# A minibinder interface on an Xre family regulator

The surface this binder covers has two parts: a largely polar patch near the target's N-terminus, and a more hydrophobic stretch along its C-terminal helices, edged with charged side chains. The target is a DNA-binding Xre family transcriptional regulator from Acetobacteroides, possibly a single domain of it. The 90-residue minibinder reaches both parts with helix 3, while helix 1 helps cover the hydrophobic stretch.

Target sequence: MLKLNLHRILTLRGIENPYSHLRSKGYQRHKITNLMQGKNATVNLEELEYLCEAYGCTPNDLLEWTPSKKNENNESHPLQPLRRSKMPVSIYKIIETLPPDRLEELERYILEKDGK

Starting binder: GYRYYKEFFLSSAVEAVQLYQAGDAKGLEEARKTLMEEKKNLKEYRKEVKADESLDEDNRMNLVFKISALLEDFKILALVFDFFIEVLNQ

Here is the predicted structure of the unmutated complex.
Amino acid sequence: MLKLNLHRILTLRGIENPYSHLRSKGYQRHKITNLMQGKNATVNLEELEYLCEAYGCTPNDLLEWTPSKKNENNESHPLQPLRRSKMPVSIYKIIETLPPDRLEELERYILEKDGK
Amino acid sequence: GYRYYKEFFLSSAVEAVQLYQAGDAKGLEEARKTLMEEKKNLKEYRKEVKADESLDEDNRMNLVFKISALLEDFKILALVFDFFIEVLNQ
Repeated sequence: MLKLNLHRILTLRGIENPYSHLRSKGYQRHKITNLMQGKNATVNLEELEYLCEAYGCTPNDLLEWTPSKKNENNESHPLQPLRRSKMPVSIYKIIETLPPDRLEELERYILEKDGK
Repeated sequence: GYRYYKEFFLSSAVEAVQLYQAGDAKGLEEARKTLMEEKKNLKEYRKEVKADESLDEDNRMNLVFKISALLEDFKILALVFDFFIEVLNQ
């Protein structure tokens, strides 16, 4: 499933207080909650353009793809570039001392289990 | 509050690697259990913050969002523990 992930972009831009930040951009409370939770799979094109301009990104940067069971093992799926790591930066710094092959196994394990 | 859970999370992540490097699968299982107990407490803390009308709305919602993000980090760390346990039990 494709999903709008505004939280990821706000985090990458170093925004610590995302609710207050989005309020300062004119968003109402329930809209902020929906955008941050990714519950609503719809966003109009004018809104998408605004978000890209506001945060210096592209639609691809705002989107995240989580494969369905049907597509779990399809490494050639055209949406593969939109799969995102779930690993927090703080954990990554701690586990980066693992052998590279072990780290790749861990990241694959997490992606496989995250759909639950 | 929030700082306690953040510090606990970081400490737990360091412990996961240390126990894995020591080959201590039993220690990993015990630490994972403690992590999930604290995750439950963090969920309850979020409920308390959501219901706290003495907090300014912006501050309340910013804190709720930070707690929700940390809960996701707890979930990922639990998977890290699970992976380490599975590797050691092979």

All structures and outcomes here come from computational prediction, with nothing measured at the bench. Each trial edits the current lead and is compared with it. Edited positions belong to the binder, and the residues they contact belong to the target.

## The patch around target P18

Trial 1 makes F65->I and K66->H in helix 3. F65 rests on target M36, and K66 only grazes target E16. The pair is predicted to be beneficial, and both edits enter the current lead. I65 keeps M36 and adds target P18 and Y19, while H66 hydrogen bonds to the E16 backbone. Binder E57 and N62 also settle against Y19, so the smaller isoleucine may let the helix sit closer, though either edit could explain the gain.

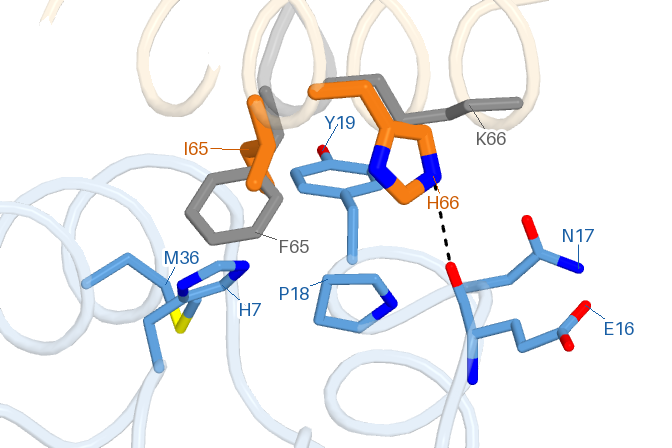
F65->I and K66->H near target E16, P18, Y19 and M36, with old side chains gray, new ones orange and target residues blue. These views use one predicted model apiece and draw its polar contacts as dashes; the text goes by what most predictions agree on, which may be fewer bonds.

## The C-terminal helices

Trial 2 combines A13->M and L77->D. A13 lies against target I91, which L77 brushes. Predicted binding is far weaker, and the binder cannot be placed reliably. Methionine may crowd a tight spot, or aspartate may bury a charge in hydrophobic surroundings.

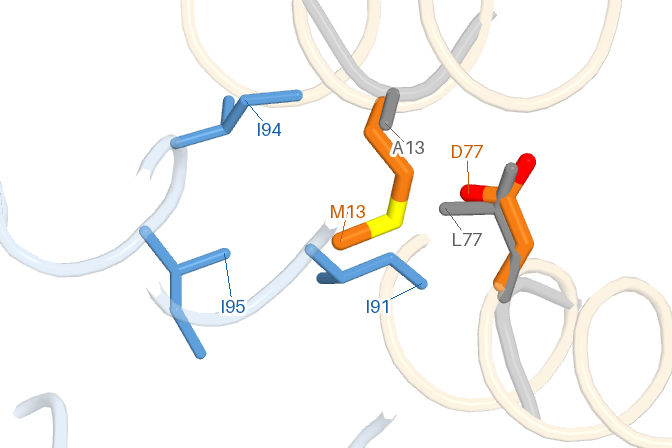
A13->M and L77->D laid onto the earlier pose, near target I91, I94 and I95.

Trial 3 makes F83->L and E86->Q. F83 spans target R102, E105, L106 and Y109, and E86 hydrogen bonds to Y109. The result is computed to be strongly unfavorable. L83 no longer reaches R102, and Q86 loses the hydrogen bond, so both edits plausibly loosen the hold on this target helix.

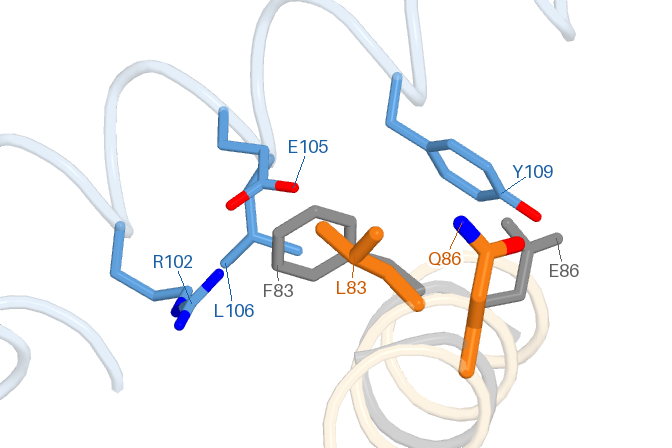
F83->L and E86->Q beside target R102, E105, L106 and Y109.

Trial 4 pairs I76->F with V80->L. I76 sits among target K86, P88 and I110, and V80 meets target L106. This variant is a poorer predicted binder. F76 trades P88 for target D114, while L80 adds target I95. Exchanging a nonpolar proline partner for a carboxylate may suit a phenyl ring poorly.

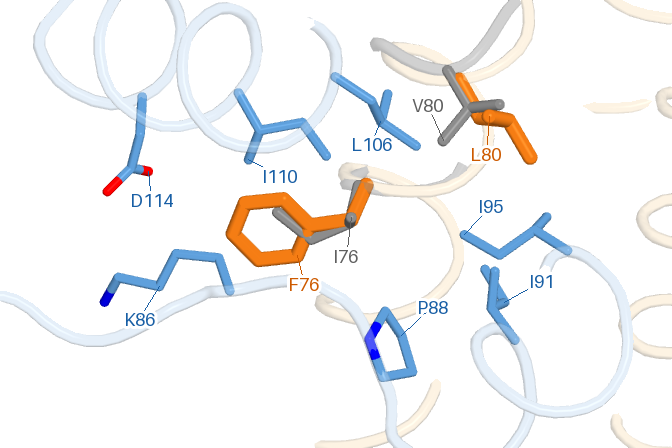
I76->F and V80->L among target K86, P88, I95, L106, I110 and D114.

## Along helix 3, from target Y19 to Y109

Trial 5 introduces A13->S and E57->P. A13 touches target I91, and E57 lies against target Y19 and hydrogen bonds to it. The edits are predicted to be highly deleterious, leaving no dependable bound arrangement. Proline cannot supply glutamate's hydrogen bond and restricts the backbone, while serine brings a hydroxyl to a nonpolar contact. Either could be responsible.

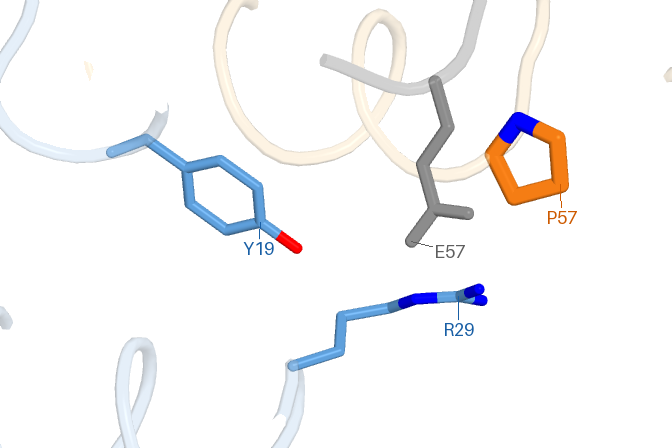
E57->P near target Y19 and R29.

Trial 6 swaps two side chains through L79->F and F83->L. L79 contacts target I110, K113 and D114, and F83 covers target R102, E105, L106 and Y109. Predicted binding is much weaker, and the binder's position becomes uncertain. A ring one turn earlier apparently cannot stand in for the one at 83.

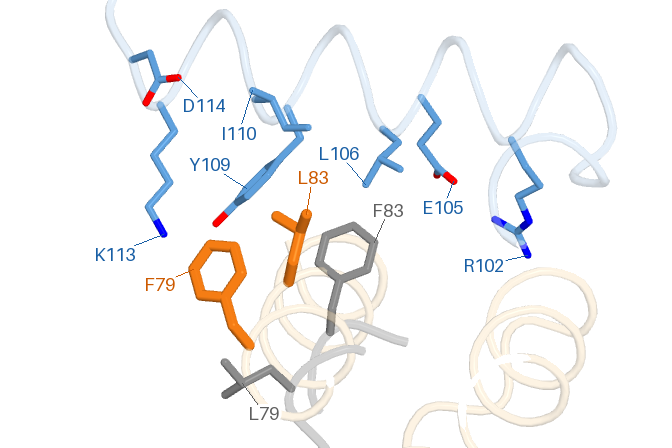
L79->F and F83->L with target R102, L106, Y109, I110 and K113.

Trial 7 makes D58->W and K75->R. D58 touches target Y19 and forms a salt bridge with target R23, while K75 pairs with target D114. The variant is a far poorer predicted binder, with no trustworthy pose. Arginine preserves the charge at 75, so replacing a small acid with a bulky neutral ring is the likelier cause.

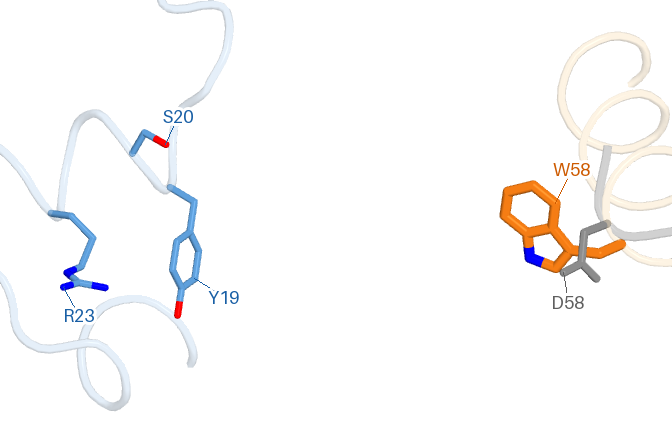
D58->W beside target Y19, S20 and R23.

Trial 8 combines E72->K and F83->Y. E72 lies near the like charge of target D114, and F83 occupies its site between target R102 and Y109. The combination is computed to be unfavorable. K72 finds no lasting partner, while Y83 retains the ring's contacts and adds hydrogen bonds to target R102 and E105. These contacts do not explain the decline.

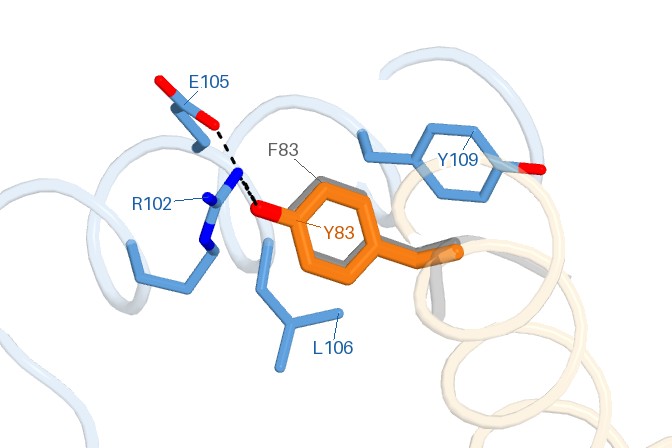
F83->Y among target R102, E105, L106 and Y109.

Trial 9 makes I76->L and F83->L. I76 touches target K86, P88 and I110, and F83 lies along the helix carrying target L106. The pair is predicted to be strongly deleterious, and no reliable complex emerges. Every variant carrying L83 fares badly, which suggests that leucine cannot replace the ring's broad surface, although it is never tested alone.

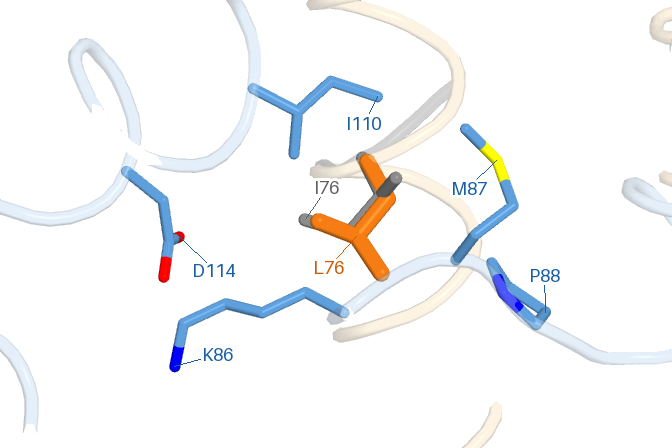
I76->L laid onto the earlier pose, near target K86, P88 and I110.

Trial 10 introduces M61->W and N62->Y. M61 leans on target Y19. N62 touches target N17 and Y19, and hydrogen bonds to the backbone of Y19 and S20 and to the S20 side chain. Predicted binding is weaker. W61 additionally reaches target R29 and I32, and Y62 lies over Y19, S20 and R23, but the hydrogen bonds from 62 vanish and binder E57 and D58 lose Y19. Extra bulk seems a poor trade for this polar fit.

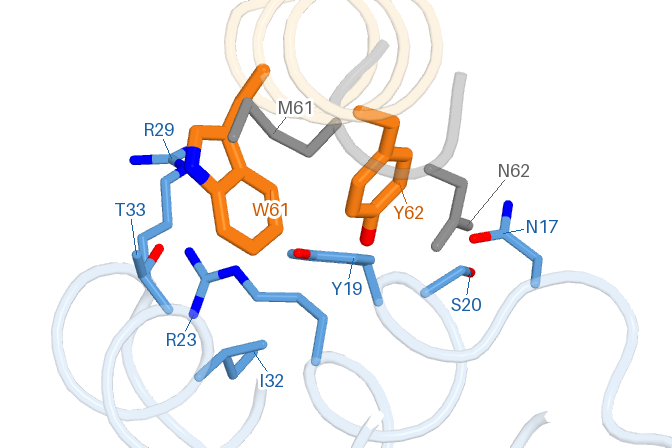
M61->W and N62->Y near target Y19, S20, R23, R29 and I32.

Trial 11 makes D73->W, I76->Y, D82->K and V87->W. D73 touches target P88, I76 meets K86, P88 and I110, D82 rests on Y109, and V87 on R102. Together the edits are computed to be very unfavorable. W73 keeps P88, Y76 leaves it and hydrogen bonds to target D114, and W87 adds target E105. K82 lands near target K113, so charge repulsion may contribute, as may the added bulk.

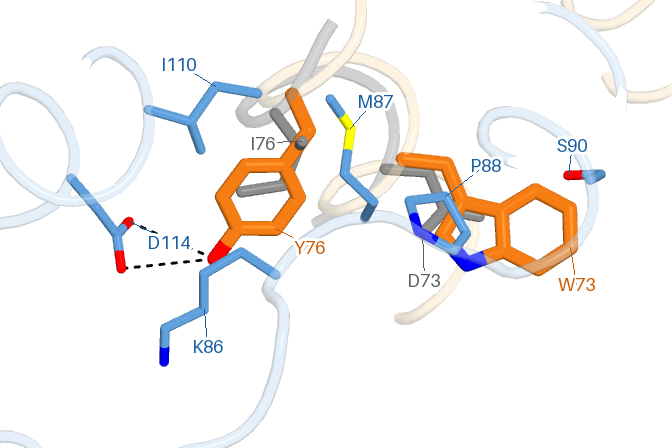
D73->W and I76->Y around target K86, P88, I110 and D114.

Trial 12 combines E57->L, I76->L, L77->A and F83->W. E57 hydrogen bonds to target Y19, I76 contacts K86, P88 and I110, L77 skims I91, and F83 reaches from R102 to Y109. This is a much poorer predicted binder. L57 leaves Y19 for target R29, L76 loses I110, and A77 still skims I91. W83 keeps the ring's partners, but binder Y20 and V87 lose their hydrogen bond and packing, respectively, with R102, perhaps because the larger ring displaces that arginine.

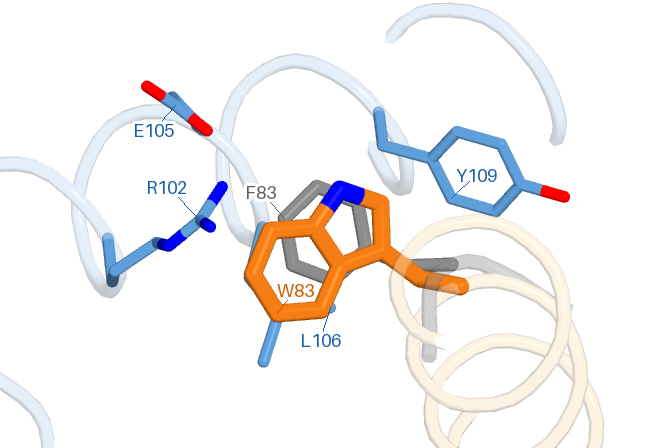
F83->W beside target R102, E105, L106 and Y109.

Trial 13 makes E57->F and M61->T, replacing two residues that lie against target Y19. Predicted binding is far weaker. Neither new side chain stays in contact, and binder N62 loses target N17 and its bond to the Y19 backbone. The old pair probably helps seat this end of helix 3.

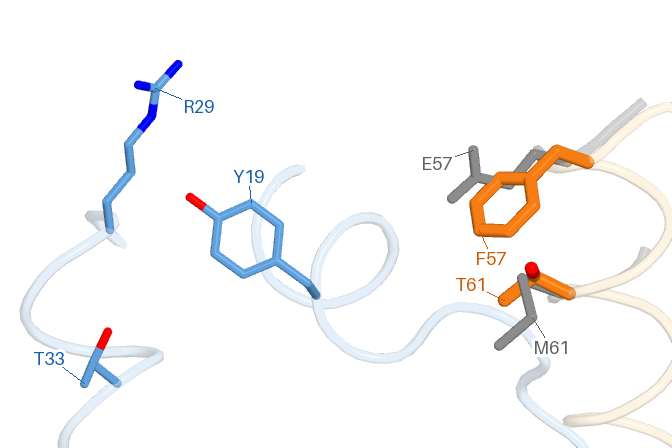
E57->F and M61->T near target Y19, R29 and T33.

## The rim at target K113 and D114

Trial 14 pairs L10->V with L79->N. L10 touches target S90, and L79 meets target I110, K113 and D114. The edits are predicted to be neutral and are not carried forward. V10 only brushes target I94, and N79 retains just K113. Binder K75 loses its salt bridge to D114, but binder E72 also escapes that like charge. The effects may cancel, or this rim may contribute little.

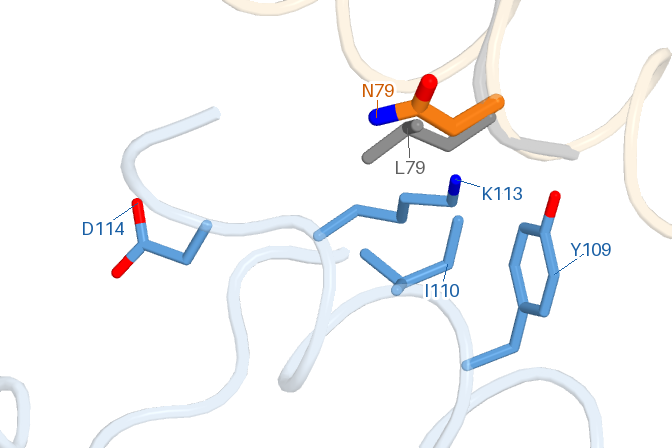
L79->N beside target Y109, I110, K113 and D114.

## The backbone of target Y19 and S20

Trial 15 introduces N62->H and E86->K. N62 hydrogen bonds to target Y19 and S20, and E86 to target Y109. The change is predicted to be severely deleterious. H62 has no stable contact, K86 hardly reaches Y109, and binder E57 and D58 come away from Y19. Histidine's ring may not fit the geometry that the small amide satisfies, though the lost Y109 bond could also matter.

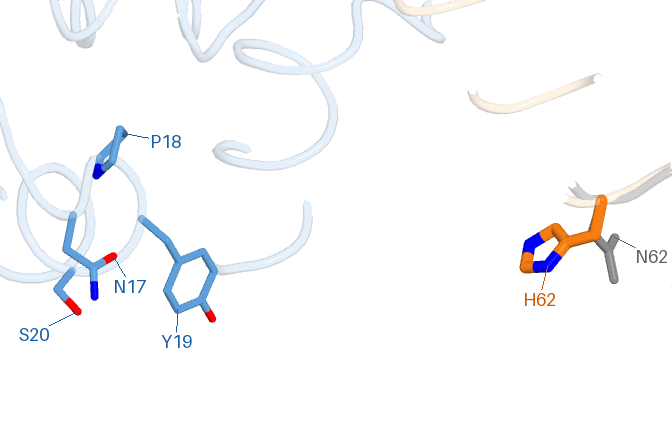
N62->H near target N17, P18, Y19 and S20.

Trial 16 makes V14->A and N62->D. V14 rests on target I94, and N62 holds its hydrogen bonds to target Y19 and S20. Predicted binding is stronger, and this variant becomes the current lead. A14 only grazes I94, while D62 preserves the asparagine's contacts. Y19 and S20 lie at the start of a target helix, where exposed backbone NH groups tend to favor a negative charge. That could explain the gain, but A14 may share the credit.

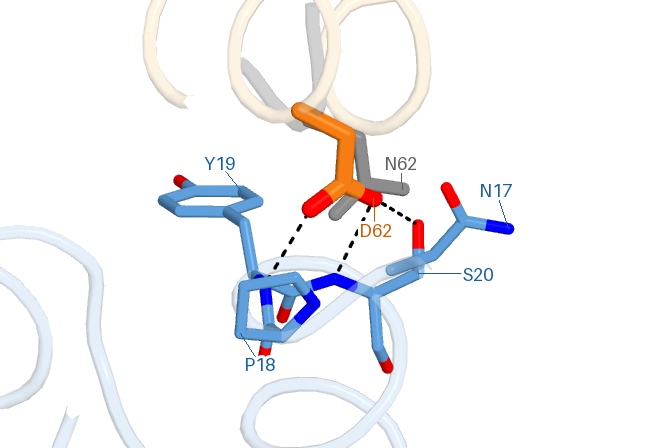
N62->D near target N17, P18, Y19 and S20.

## Helix 1, the target P88 loop and the polar patch

Trial 17 combines Y5->F, K6->Q, V17->L and I76->A. Y5 has no regular target partner, K6 brushes target S90, V17 touches I94 and I95, and I76 meets K86, M87, P88 and I110. The set is computed to be favorable, and all four edits join the current lead. F5 and Q6 make no lasting contact, and L17 covers target I94 and L98. A76 keeps only P88, while binder L79 gains target Y109 and binder K75 loses its salt bridge. Leucine's longer reach may improve the hydrophobic fit, but its effect is not isolated.

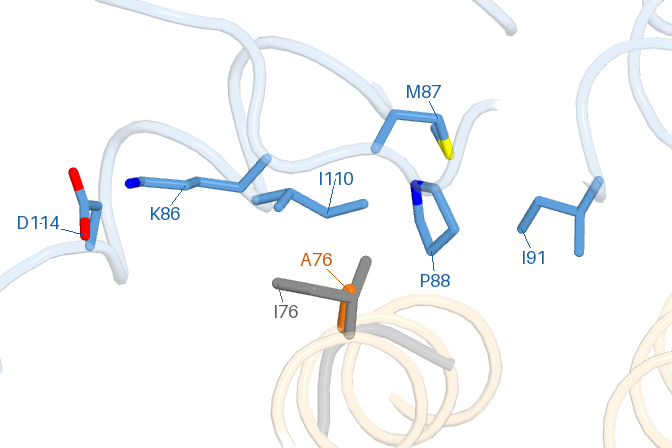
I76->A among target K86, M87, P88 and I110.

Trial 18 makes E44->R, L55->M, D62->N and A69->S. E44 and L55 have no consistent target contact, D62 hydrogen bonds to target Y19 and S20, and A69 skims target H7. The result is a poorer predicted binder. The contacts are essentially unchanged and offer no explanation. The decline fits a preference for negative charge at 62, though the accompanying edits leave that unproven.

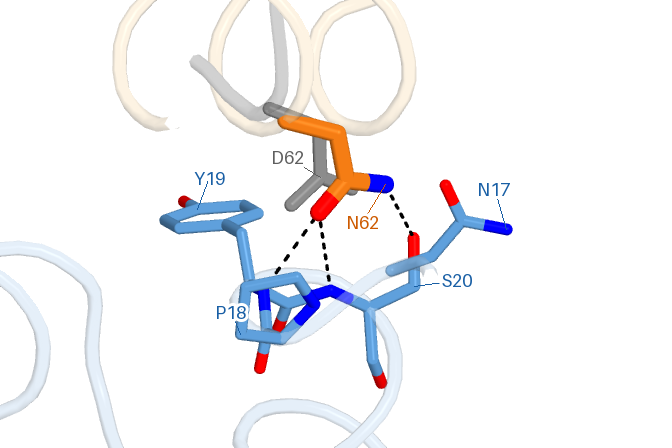
D62->N beside target N17, P18, Y19 and S20.

Trial 19 pairs F9->L with A76->I. F9 lies against target P88 and I91, and A76 touches P88. Predicted binding is about the same, so the current lead stands. L9 keeps only I91. I76 recovers target K86, M87 and I110, and binder K75 regains its salt bridge to target D114. Either these contacts add little, or losing the ring at 9 offsets them.

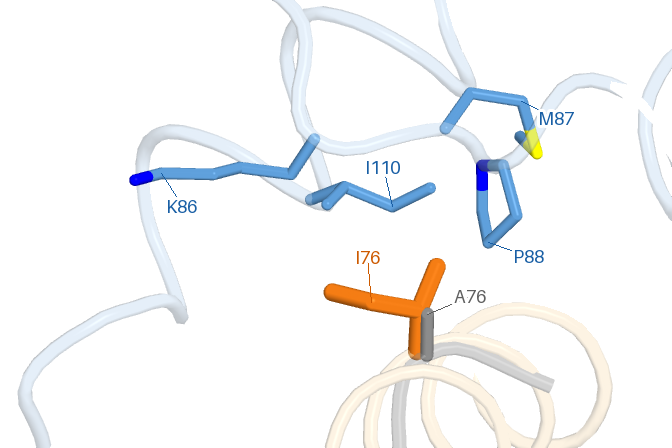
A76->I among target K86, M87, P88 and I110.

## The whole interface

The best design comes from trial 17 and is a far better predicted binder than the start. It carries Y5->F, K6->Q, V14->A, V17->L, N62->D, F65->I, K66->H and I76->A, and its interface is modelled with confidence.

Final binder: GYRYFQEFFLSSAAEALQLYQAGDAKGLEEARKTLMEEKKNLKEYRKEVKADESLDEDNRMDLVIHISALLEDFKALALVFDFFIEVLNQ

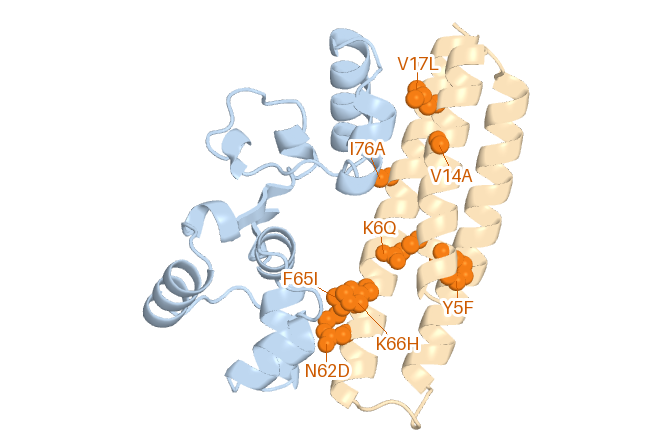
The final complex, with the target pale blue, the binder pale orange and side chains that differ from the start as orange spheres.

Because edits always come in groups, preferences at single positions are inferences. On the polar patch, the predictions favor a small hydrogen bond acceptor at binder position 62, preferably aspartate, facing target Y19 and S20. Around it they favor acids at 57 and 58 opposite target R29 and R23, methionine at 61 and isoleucine at 65 against Y19, and histidine at 66 for the target E16 backbone.

On the C-terminal stretch, the predictions favor phenylalanine at binder position 83, flanked by binder Y20 and E86 hydrogen bonding to target R102 and Y109. They also favor alanine at 13 against target I91 and leucine at 17 over I94 and L98. Position 76 accepts alanine or isoleucine, and 79 appears to tolerate asparagine. The changes to avoid are those that accompany weaker predicted binding: rings at 58, 62 or 76, leucine, tyrosine or tryptophan at 83, a charge at 77, and loss of the acids at 57, 58 or 86.